A nanobody against Halomonas Cas2, change by change

The starting nanobody covered a mostly helical surface of the CRISPR-associated endonuclease Cas2 from Halomonas, where histidine, tryptophan and aliphatic side chains lay beside several acidic ones. All structures and outcomes here were computed, and none was measured.

Target sequence: MAVTGVNWLVCYDIRDSRRLRRVHRCCRHWGMPLQRSVFACALKAEDLGVMIEELRSLMDEGEDDVRLYPIEDLANAIIQGTTRLPLMVESLIRMQQQGIVDDDREPEG

Starting nanobody: EVQLVESGGGLVQAGESLRLSCAASGSSVSEMYVGWYRQPPGKQREGVAAITALGRTFYAESVKGRFAISKANAKNTVYLQMNSLRPEDTAVYYCKVIIWGFLYWGQGTQVTVSS

The two are predicted to dock like this:
């Protein structure tokens, strides 16, 4: 098993509350929340394609906006304000920075 | 902590069927993307089939119509039914799970299809 770095930001603006709930739940399955309506995903191209098609099935292309931005990683992100990264995302960033890629047994934590 | 146990591989003749299982523990398959991947001898690992947390299924063109992926939530297991097997389907098959942004791989199960 390898720990893959975060390489996509998924950002959305969904106009309907029901569609918003579904898109949010979808993103929660695929990635980690960074801030309101923004998720970080570590996905290779084949998995990304699956997520994009799933998101498209949940949105209304006439009203809604979903954007995916490639990024190198979050190691050099500058965070200001009262919002904090979720602990899971911070752990993933630390693992990337430390080069921890594989454990042939269960990782701690 | 998610753990995956793959099973169902083996040696079969061309035209026969096998069913691979990916049994998960530590979380519910209803919350998981589960993909099956294979690595043929001397080749790179390639995607075969996937089922998302919301139940949407995807297949590689080379297996469409022959393979079927499904979830059994009661058994917390994802299956890959492989019908009409061909020698070129020979590979080590792996399940991969994505849940809450974390990625987990199984150890792999060998499928060998003789002509």
């Amino acid at each position: 098993m390898a720990v893959t770095g975060v390489n996509w930001l998924v950002c959305y603006d969904i106009r309907d509350s029901r569609r918003l709930r579904r898109v949010h739940r979808c993103c929660r399955h695929w990635g980690m929340p960074l801030q309101r309506s923004v998720f970080a995903c570590a996905l290779k191209a084949e998995d990304l394609g699956v997520m994009i098609e799933e998101l498209r099935s949940l949105m209304d292309e006439g009203e809604d906006d979903v954007r995916l931005y490639p990024i190198e990683d979050l190691a050099n992100a500058i965070i200001q304000g009262t919002t904090r990264l979720p602990l899971m995302v911070e752990s993933l960033i630390r693992m990337q920075q430390q080069g921890i890629v594989d454990d042939d047994r269960e990782p701690e934590g | 902590e998610v753990q995956l146990v793959e099973s169902g591989g083996g040696l079969v003749q061309a035209g026969e069927s096998l069913r691979l299982s990916c049994a998960a523990s530590g979380s519910s398959v209803s919350e998981m993307y589960v993909g099956w991947y294979r690595q043929p001898p001397g080749k790179q690992r390639e995607g075969v089939a996937a089922i998302t947390a919301l139940g949407r299924t995807f297949y590689a063109e080379s297996v469409k119509g022959r393979f079927a992926i499904s979830k059994a939530n009661a058994k917390n297991t994802v299956y890959l039914q492989m019908n009409s097997l061909r020698p070129e389907d020979t590979a080590v098959y792996y399940c991969k799970v994505i849940i809450w942004g974390f990625l987990y791989w199984g150890q792999g199960t060998q499928v060998t299809v003789s002509s």

Numbering runs sequentially along each chain, without an antibody scheme. Every change was made in the nanobody, on the parent sequence, meaning the best design up to that step.

1. The first step combined Y33W, I99L and L103A. Tyr33 in CDR1 lay against target Trp30, Asp47 and Val50 and hydrogen-bonded to Asp47; in CDR3, Ile99 grazed target His29 and Leu103 target Met1. The predicted effect was strongly negative, with no reliable binding pose. Tryptophan may have been too bulky, but no change was isolated.

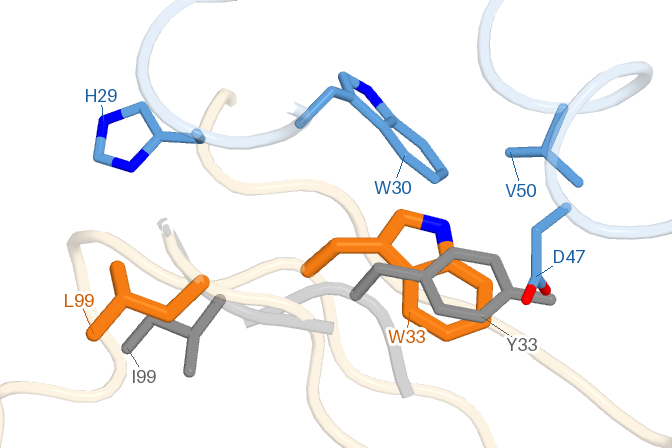
Y33W and I99L near target His29, Trp30, Asp47 and Val50, with old side chains gray, new ones orange and target residues blue. The close-ups each come from a single predicted structure, whose polar contacts are dashed; some don't hold up in repeat predictions, and the text doesn't count them.

2. A53G shortened a CDR2 residue resting on target His29, and W100K replaced a CDR3 ring lying against target Arg28 and His29. The variant outperformed the parent sequence in silico and replaced it. Lys100 kept the backbone hydrogen bond to His29, while nanobody Leu54 gained target Arg25, Cys26 and His29. Smaller side chains may have let CDR2 settle closer.

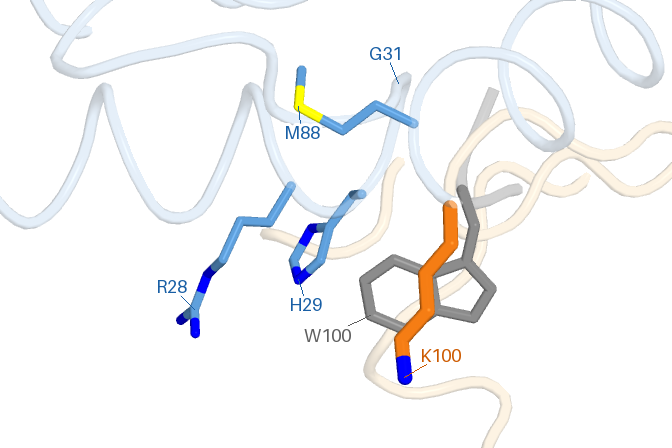
W100K with target Arg28, His29, Gly31 and Met88.

3. Y33L and Y104R came next. Tyr33 touched target Trp30 and Val50, whereas Tyr104 in CDR3 had no steady partner. The pair was predicted to be highly deleterious, and no dependable complex emerged. Two setbacks involving position 33 suggested that tyrosine fitted it particularly well, although other changes accompanied both.

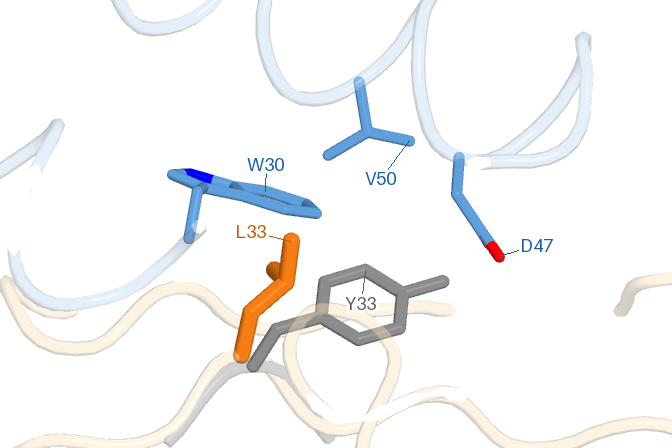
Y33L, overlaid on the parent's pose, with target Trp30, Asp47 and Val50.

4. E31D shortened a CDR1 residue touching target His29, and G101F added a ring where CDR3 made a backbone hydrogen bond to target Trp30. This design was expected to be a stronger binder and became the parent sequence. Asp31 only brushed His29, but Phe101 reached target Val6, Met32, Ala40, Cys41, Ala42, Met88, Val89 and Leu92. Filling this hydrophobic pocket probably drove the gain.

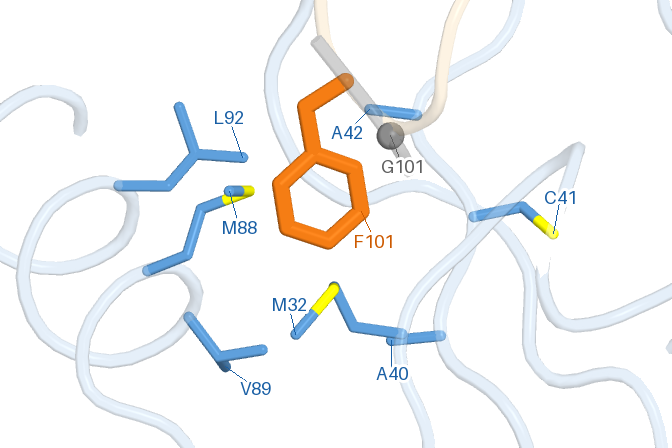
G101F among target Met32, Ala40, Cys41, Ala42, Met88, Val89 and Leu92.

5. This step made D31N, R56Y and F102Y. Asp31 grazed target His29, Arg56 in CDR2 touched target Glu54 and Ser57, and Phe102 in CDR3 met target Met1, Val3 and Met88. The set was predicted to be neutral and was not kept. Asn31 hydrogen-bonded to His29 through its backbone, and Tyr56 bonded to target Arg22. However, Tyr102 had no steady contact and Lys100 lost its bond to His29, so gains and losses may have cancelled.

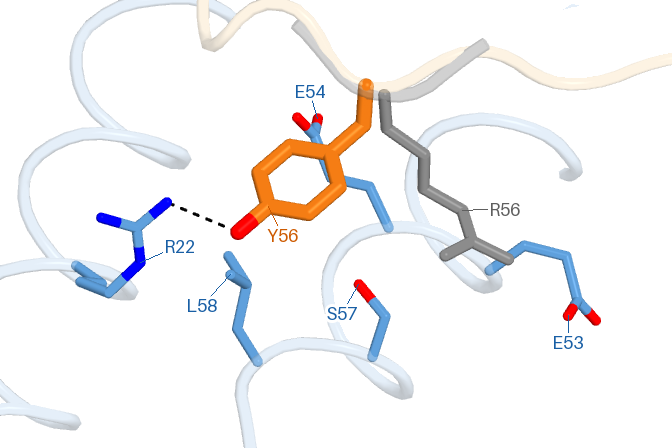
R56Y with target Arg22, Glu53, Glu54, Ser57 and Leu58.

6. I98V, F101M and F102Y all fell in CDR3. Ile98 touched target Trp30 and Asp47, Phe101 filled the pocket, and Phe102 lay against target Met1, Val3 and Met88. The variant underperformed badly in silico and could not be placed reliably. Flexible methionine may have filled the pocket poorly, though all three changes altered hydrophobic contacts.

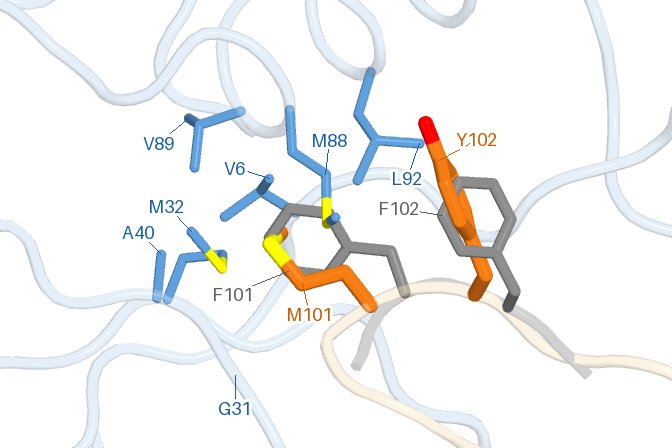
F101M and F102Y with target Val6, Met32, Ala40, Met88, Val89 and Leu92.

7. F58M replaced a CDR2 ring on target Val50 and Glu53, while F102Y again altered the residue by target Met1, Val3 and Met88. A much weaker binder was expected, and its pose was uncertain. Tyr102 had been tolerated in step 5, which cast some suspicion on Met58 or the combination.

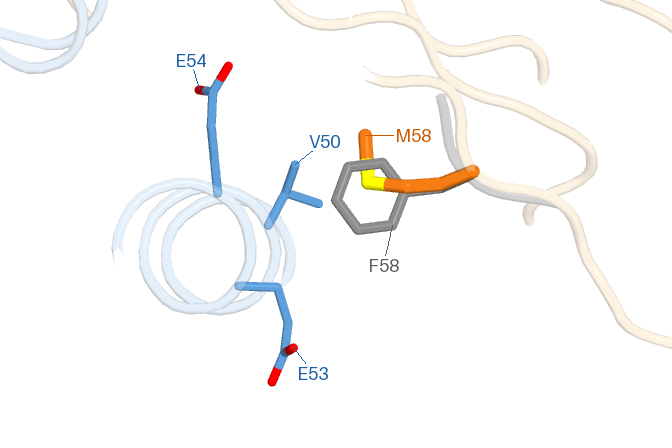
F58M, overlaid on the parent's pose, with target Val50, Glu53 and Glu54.

8. R56Y and F58I changed the CDR2 residues facing target Glu54 and Ser57, and Val50 and Glu53, respectively. The predicted effect was positive, and both were carried forward. Tyr56 spread over Glu53, Glu54 and Ser57, while Ile58 kept only Val50. Compact, branched isoleucine may have covered the valine while leaving the tyrosine room along the helix.

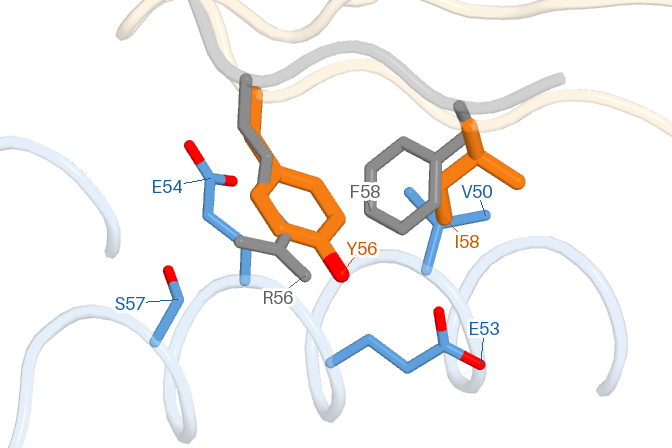
R56Y and F58I with target Val50, Glu53, Glu54 and Ser57.

9. S30T, Y56Q and L103F followed. Ser30 in CDR1 skimmed target His29, Tyr56 covered target Glu53, Glu54 and Ser57, and Leu103 made a backbone hydrogen bond with target Ala2. Together they were predicted to be strongly deleterious. With no credible pose, the loss of one ring could not be distinguished from crowding by another.

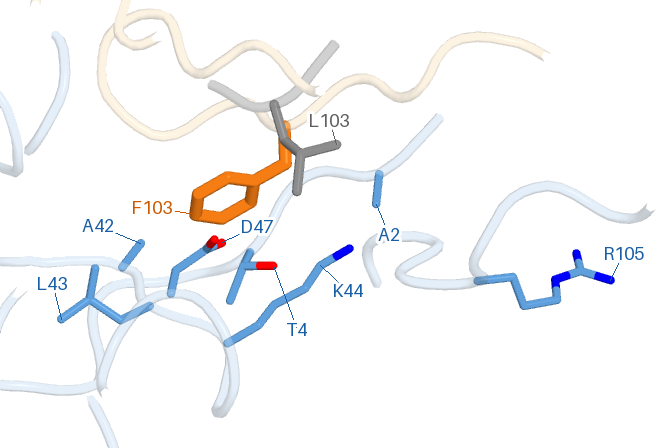
L103F near target Ala2, Thr4, Ala42, Leu43, Lys44, Asp47 and Arg105.

10. T52K replaced a CDR2 threonine hydrogen-bonded to target Glu54, and L103M altered the residue paired with the backbone of target Ala2. The design fell far below the parent sequence in silico and lacked a trustworthy pose. Although lysine complements glutamate in charge, it may have been too long for a site suited to a short hydroxyl.

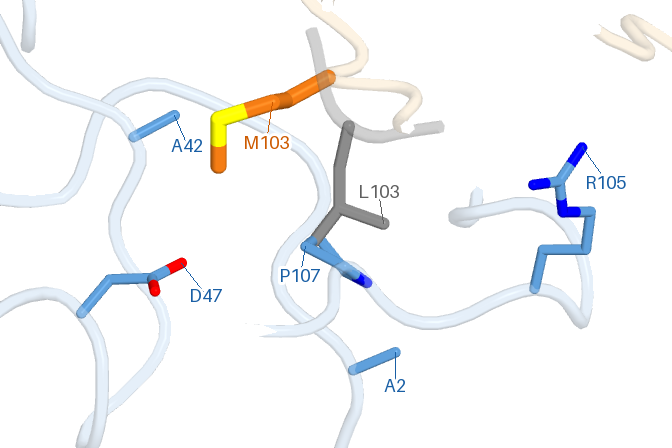
L103M near target Ala2, Ala42, Asp47, Arg105 and Pro107.

11. D31S and G53Q changed two residues in light contact with target His29, while Y56R restored arginine opposite target Glu53, Glu54 and Ser57. The predicted effect was sharply negative, with no convincing placement. Arg56 had served in earlier parents, so crowding by Gln53 was a plausible, unproven cause.

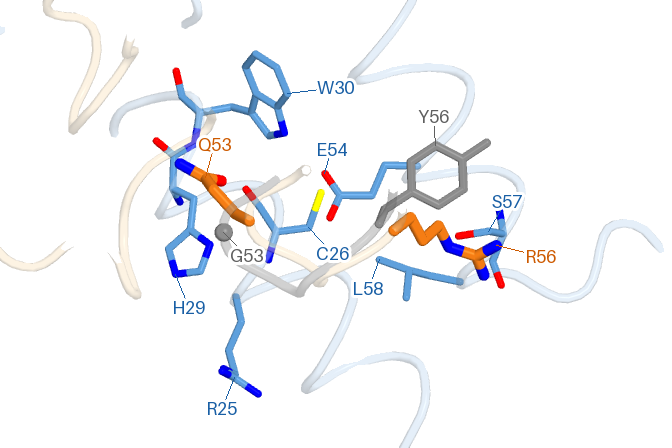
Y56R and G53Q, overlaid on the parent's pose, with target Arg25, Cys26, His29, Trp30, Glu54, Ser57 and Leu58.

12. G53T enlarged the residue grazing target His29, and I98R replaced one touching target Trp30, Leu43 and Asp47. The variant was expected to be a weaker binder and was dropped. Arg98 kept Trp30, formed a salt bridge with Asp47 and hydrogen-bonded to the backbone of target Ala42. Thr53 pressed against His29, however, and Lys100 lost its backbone bond there, suggesting that the added bulk disturbed this site.

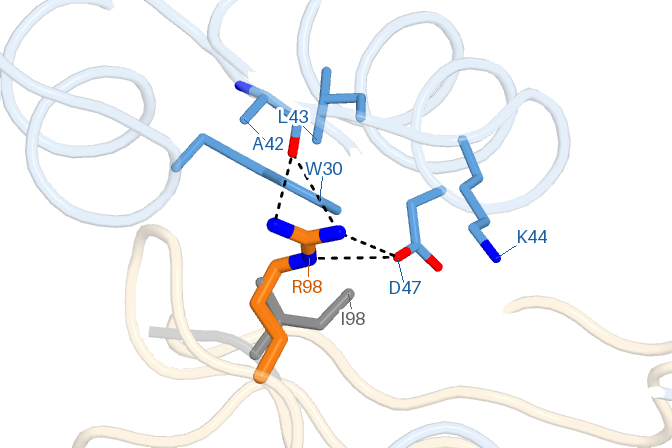
I98R with target Trp30, Ala42, Leu43, Lys44 and Asp47.

13. I98R returned with Y56I and Y104W. Ile98 touched target Trp30, Leu43 and Asp47, Tyr56 covered target Glu53, Glu54 and Ser57, and Tyr104 now met target Met1. The predicted effect was neutral, so the parent sequence stayed. Arg98 repeated its polar contacts, Ile56 touched Glu54 and target Leu58, and Trp104 kept Met1. Arginine thus seemed tolerable at 98, though its salt bridge brought no evident net gain.

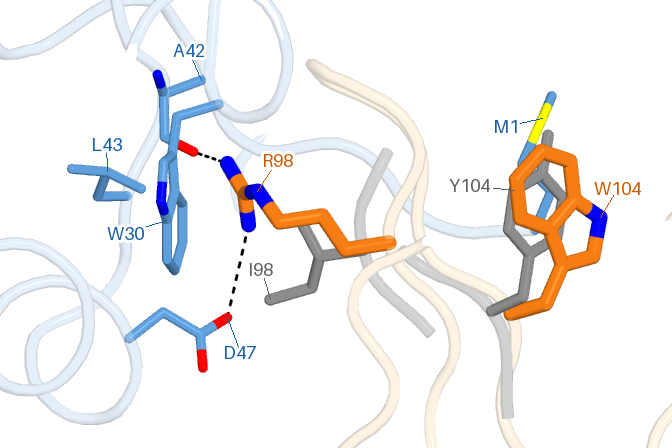
I98R and Y104W with target Met1, Trp30, Ala42, Leu43 and Asp47.

14. D31S was paired with K100N. Asp31 brushed target His29; Lys100 hydrogen-bonded to the backbones of target Arg28 and His29 and touched target Met32 and Met88. The pair underperformed in silico and was discarded. Ser31 gained a backbone bond to His29, but Asn100 retained only Met88, probably lacking the reach of lysine.

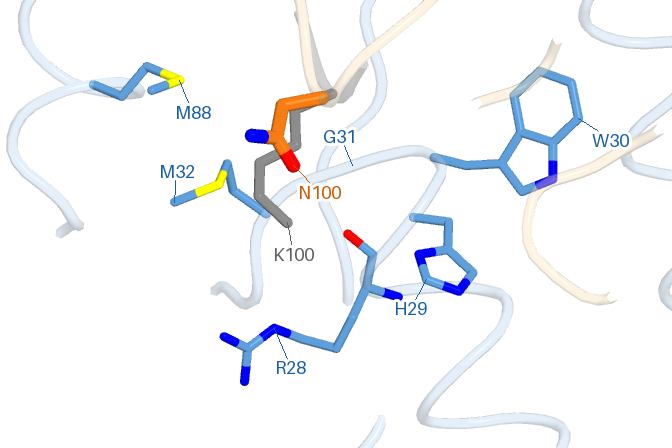
K100N with target Arg28, His29, Trp30, Gly31, Met32 and Met88.

15. Y56A and F102R removed the rings touching target Glu53, Glu54 and Ser57, and Met1 and Met88, respectively. A far weaker binder was expected, and no reliable pose was found. Alanine would cover little of the helix, and arginine would put a charge beside methionines; either could have been responsible.

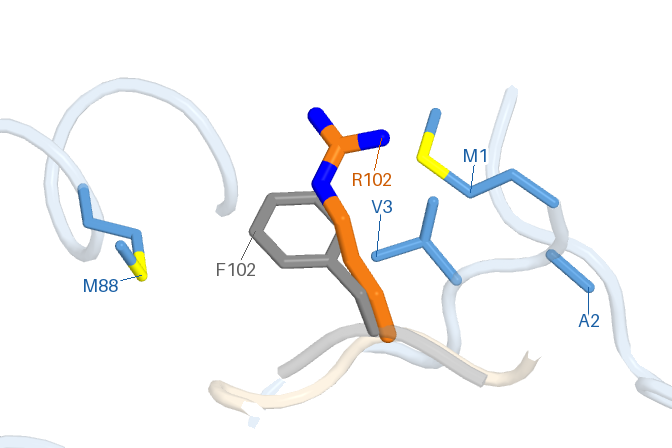
F102R, overlaid on the parent's pose, with target Met1, Ala2, Val3 and Met88.

16. This step joined S30N, I99Y and Y104F. Ser30 and Ile99 both skimmed target His29, and Tyr104 rested on target Met1. The combination was predicted to be beneficial and became the parent sequence. Tyr99 and nanobody Asp31 now lay against His29, with Asp31 adding a backbone hydrogen bond. Asn30 had no steady partner and Phe104 only grazed Met1. Fuller enclosure of the histidine likely helped, even though Lys100 sat near the like charge of target Arg28.

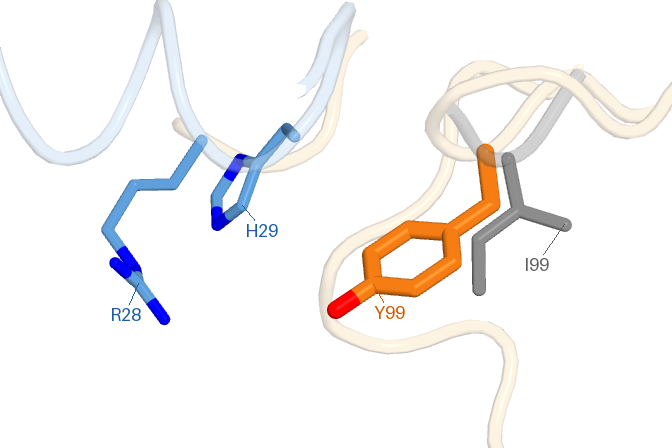
I99Y with target Arg28 and His29.

17. L54G removed a CDR2 side chain touching target Arg25, Cys26, His29 and Leu58, and F101Y added a hydroxyl to the ring in the pocket. The predicted effect was strongly negative. Gly54 made only glancing contacts, and Tyr101 kept just target Met32, Met88 and Leu92. The nonpolar pocket probably disfavored the hydroxyl, but losing the leucine may have mattered as much.

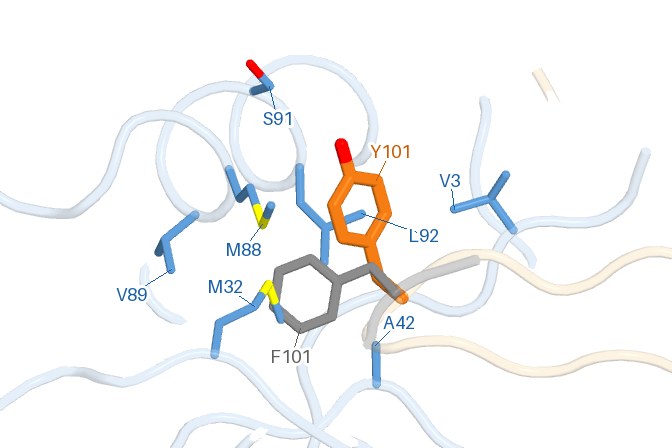
F101Y with target Val3, Met32, Ala42, Met88, Val89, Ser91 and Leu92.

The best design was that of step 16, carrying S30N, E31D, A53G, R56Y, F58I, I99Y, W100K, G101F and Y104F. It far outperformed the start in silico, with a confidently predicted interface.

Final nanobody: EVQLVESGGGLVQAGESLRLSCAASGSSVNDMYVGWYRQPPGKQREGVAAITGLGYTIYAESVKGRFAISKANAKNTVYLQMNSLRPEDTAVYYCKVIYKFFLFWGQGTQVTVSS

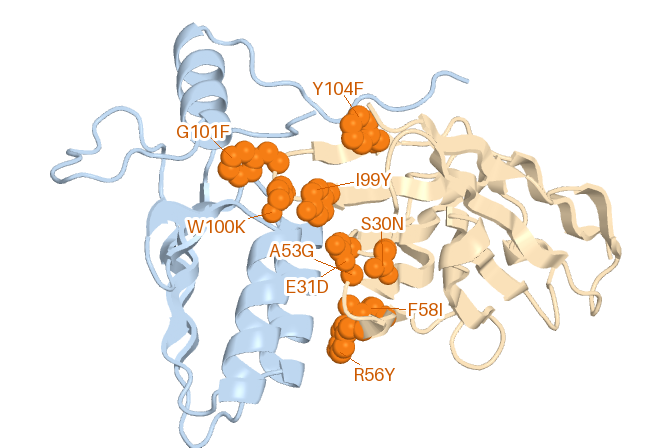
The final complex, with the target pale blue, the nanobody pale orange and side chains differing from the start as orange spheres.

No change was tested alone, so the preferences are inferences. The predictions favored phenylalanine at nanobody position 101, in the pocket around target Met32, Ala42, Met88 and Leu92, with Phe102 against Met1 and Met88. Around target His29, they favored nanobody Leu54 and Tyr99, a space-saving Gly53, and a long Lys100 bonded to the target backbone. Along the acidic helix, they favored the nanobody's short hydroxyl at Thr52, a broad Tyr56 and a branched Ile58. Nanobody Tyr33 and Ile98 covered target Trp30, while Lys96 formed salt bridges with target Glu46 and Asp47. The predictions argued against variants that replaced Tyr33, Phe101 or Leu103, enlarged positions 52 or 53, shortened Lys100, or stripped the side chains from 54 or 56.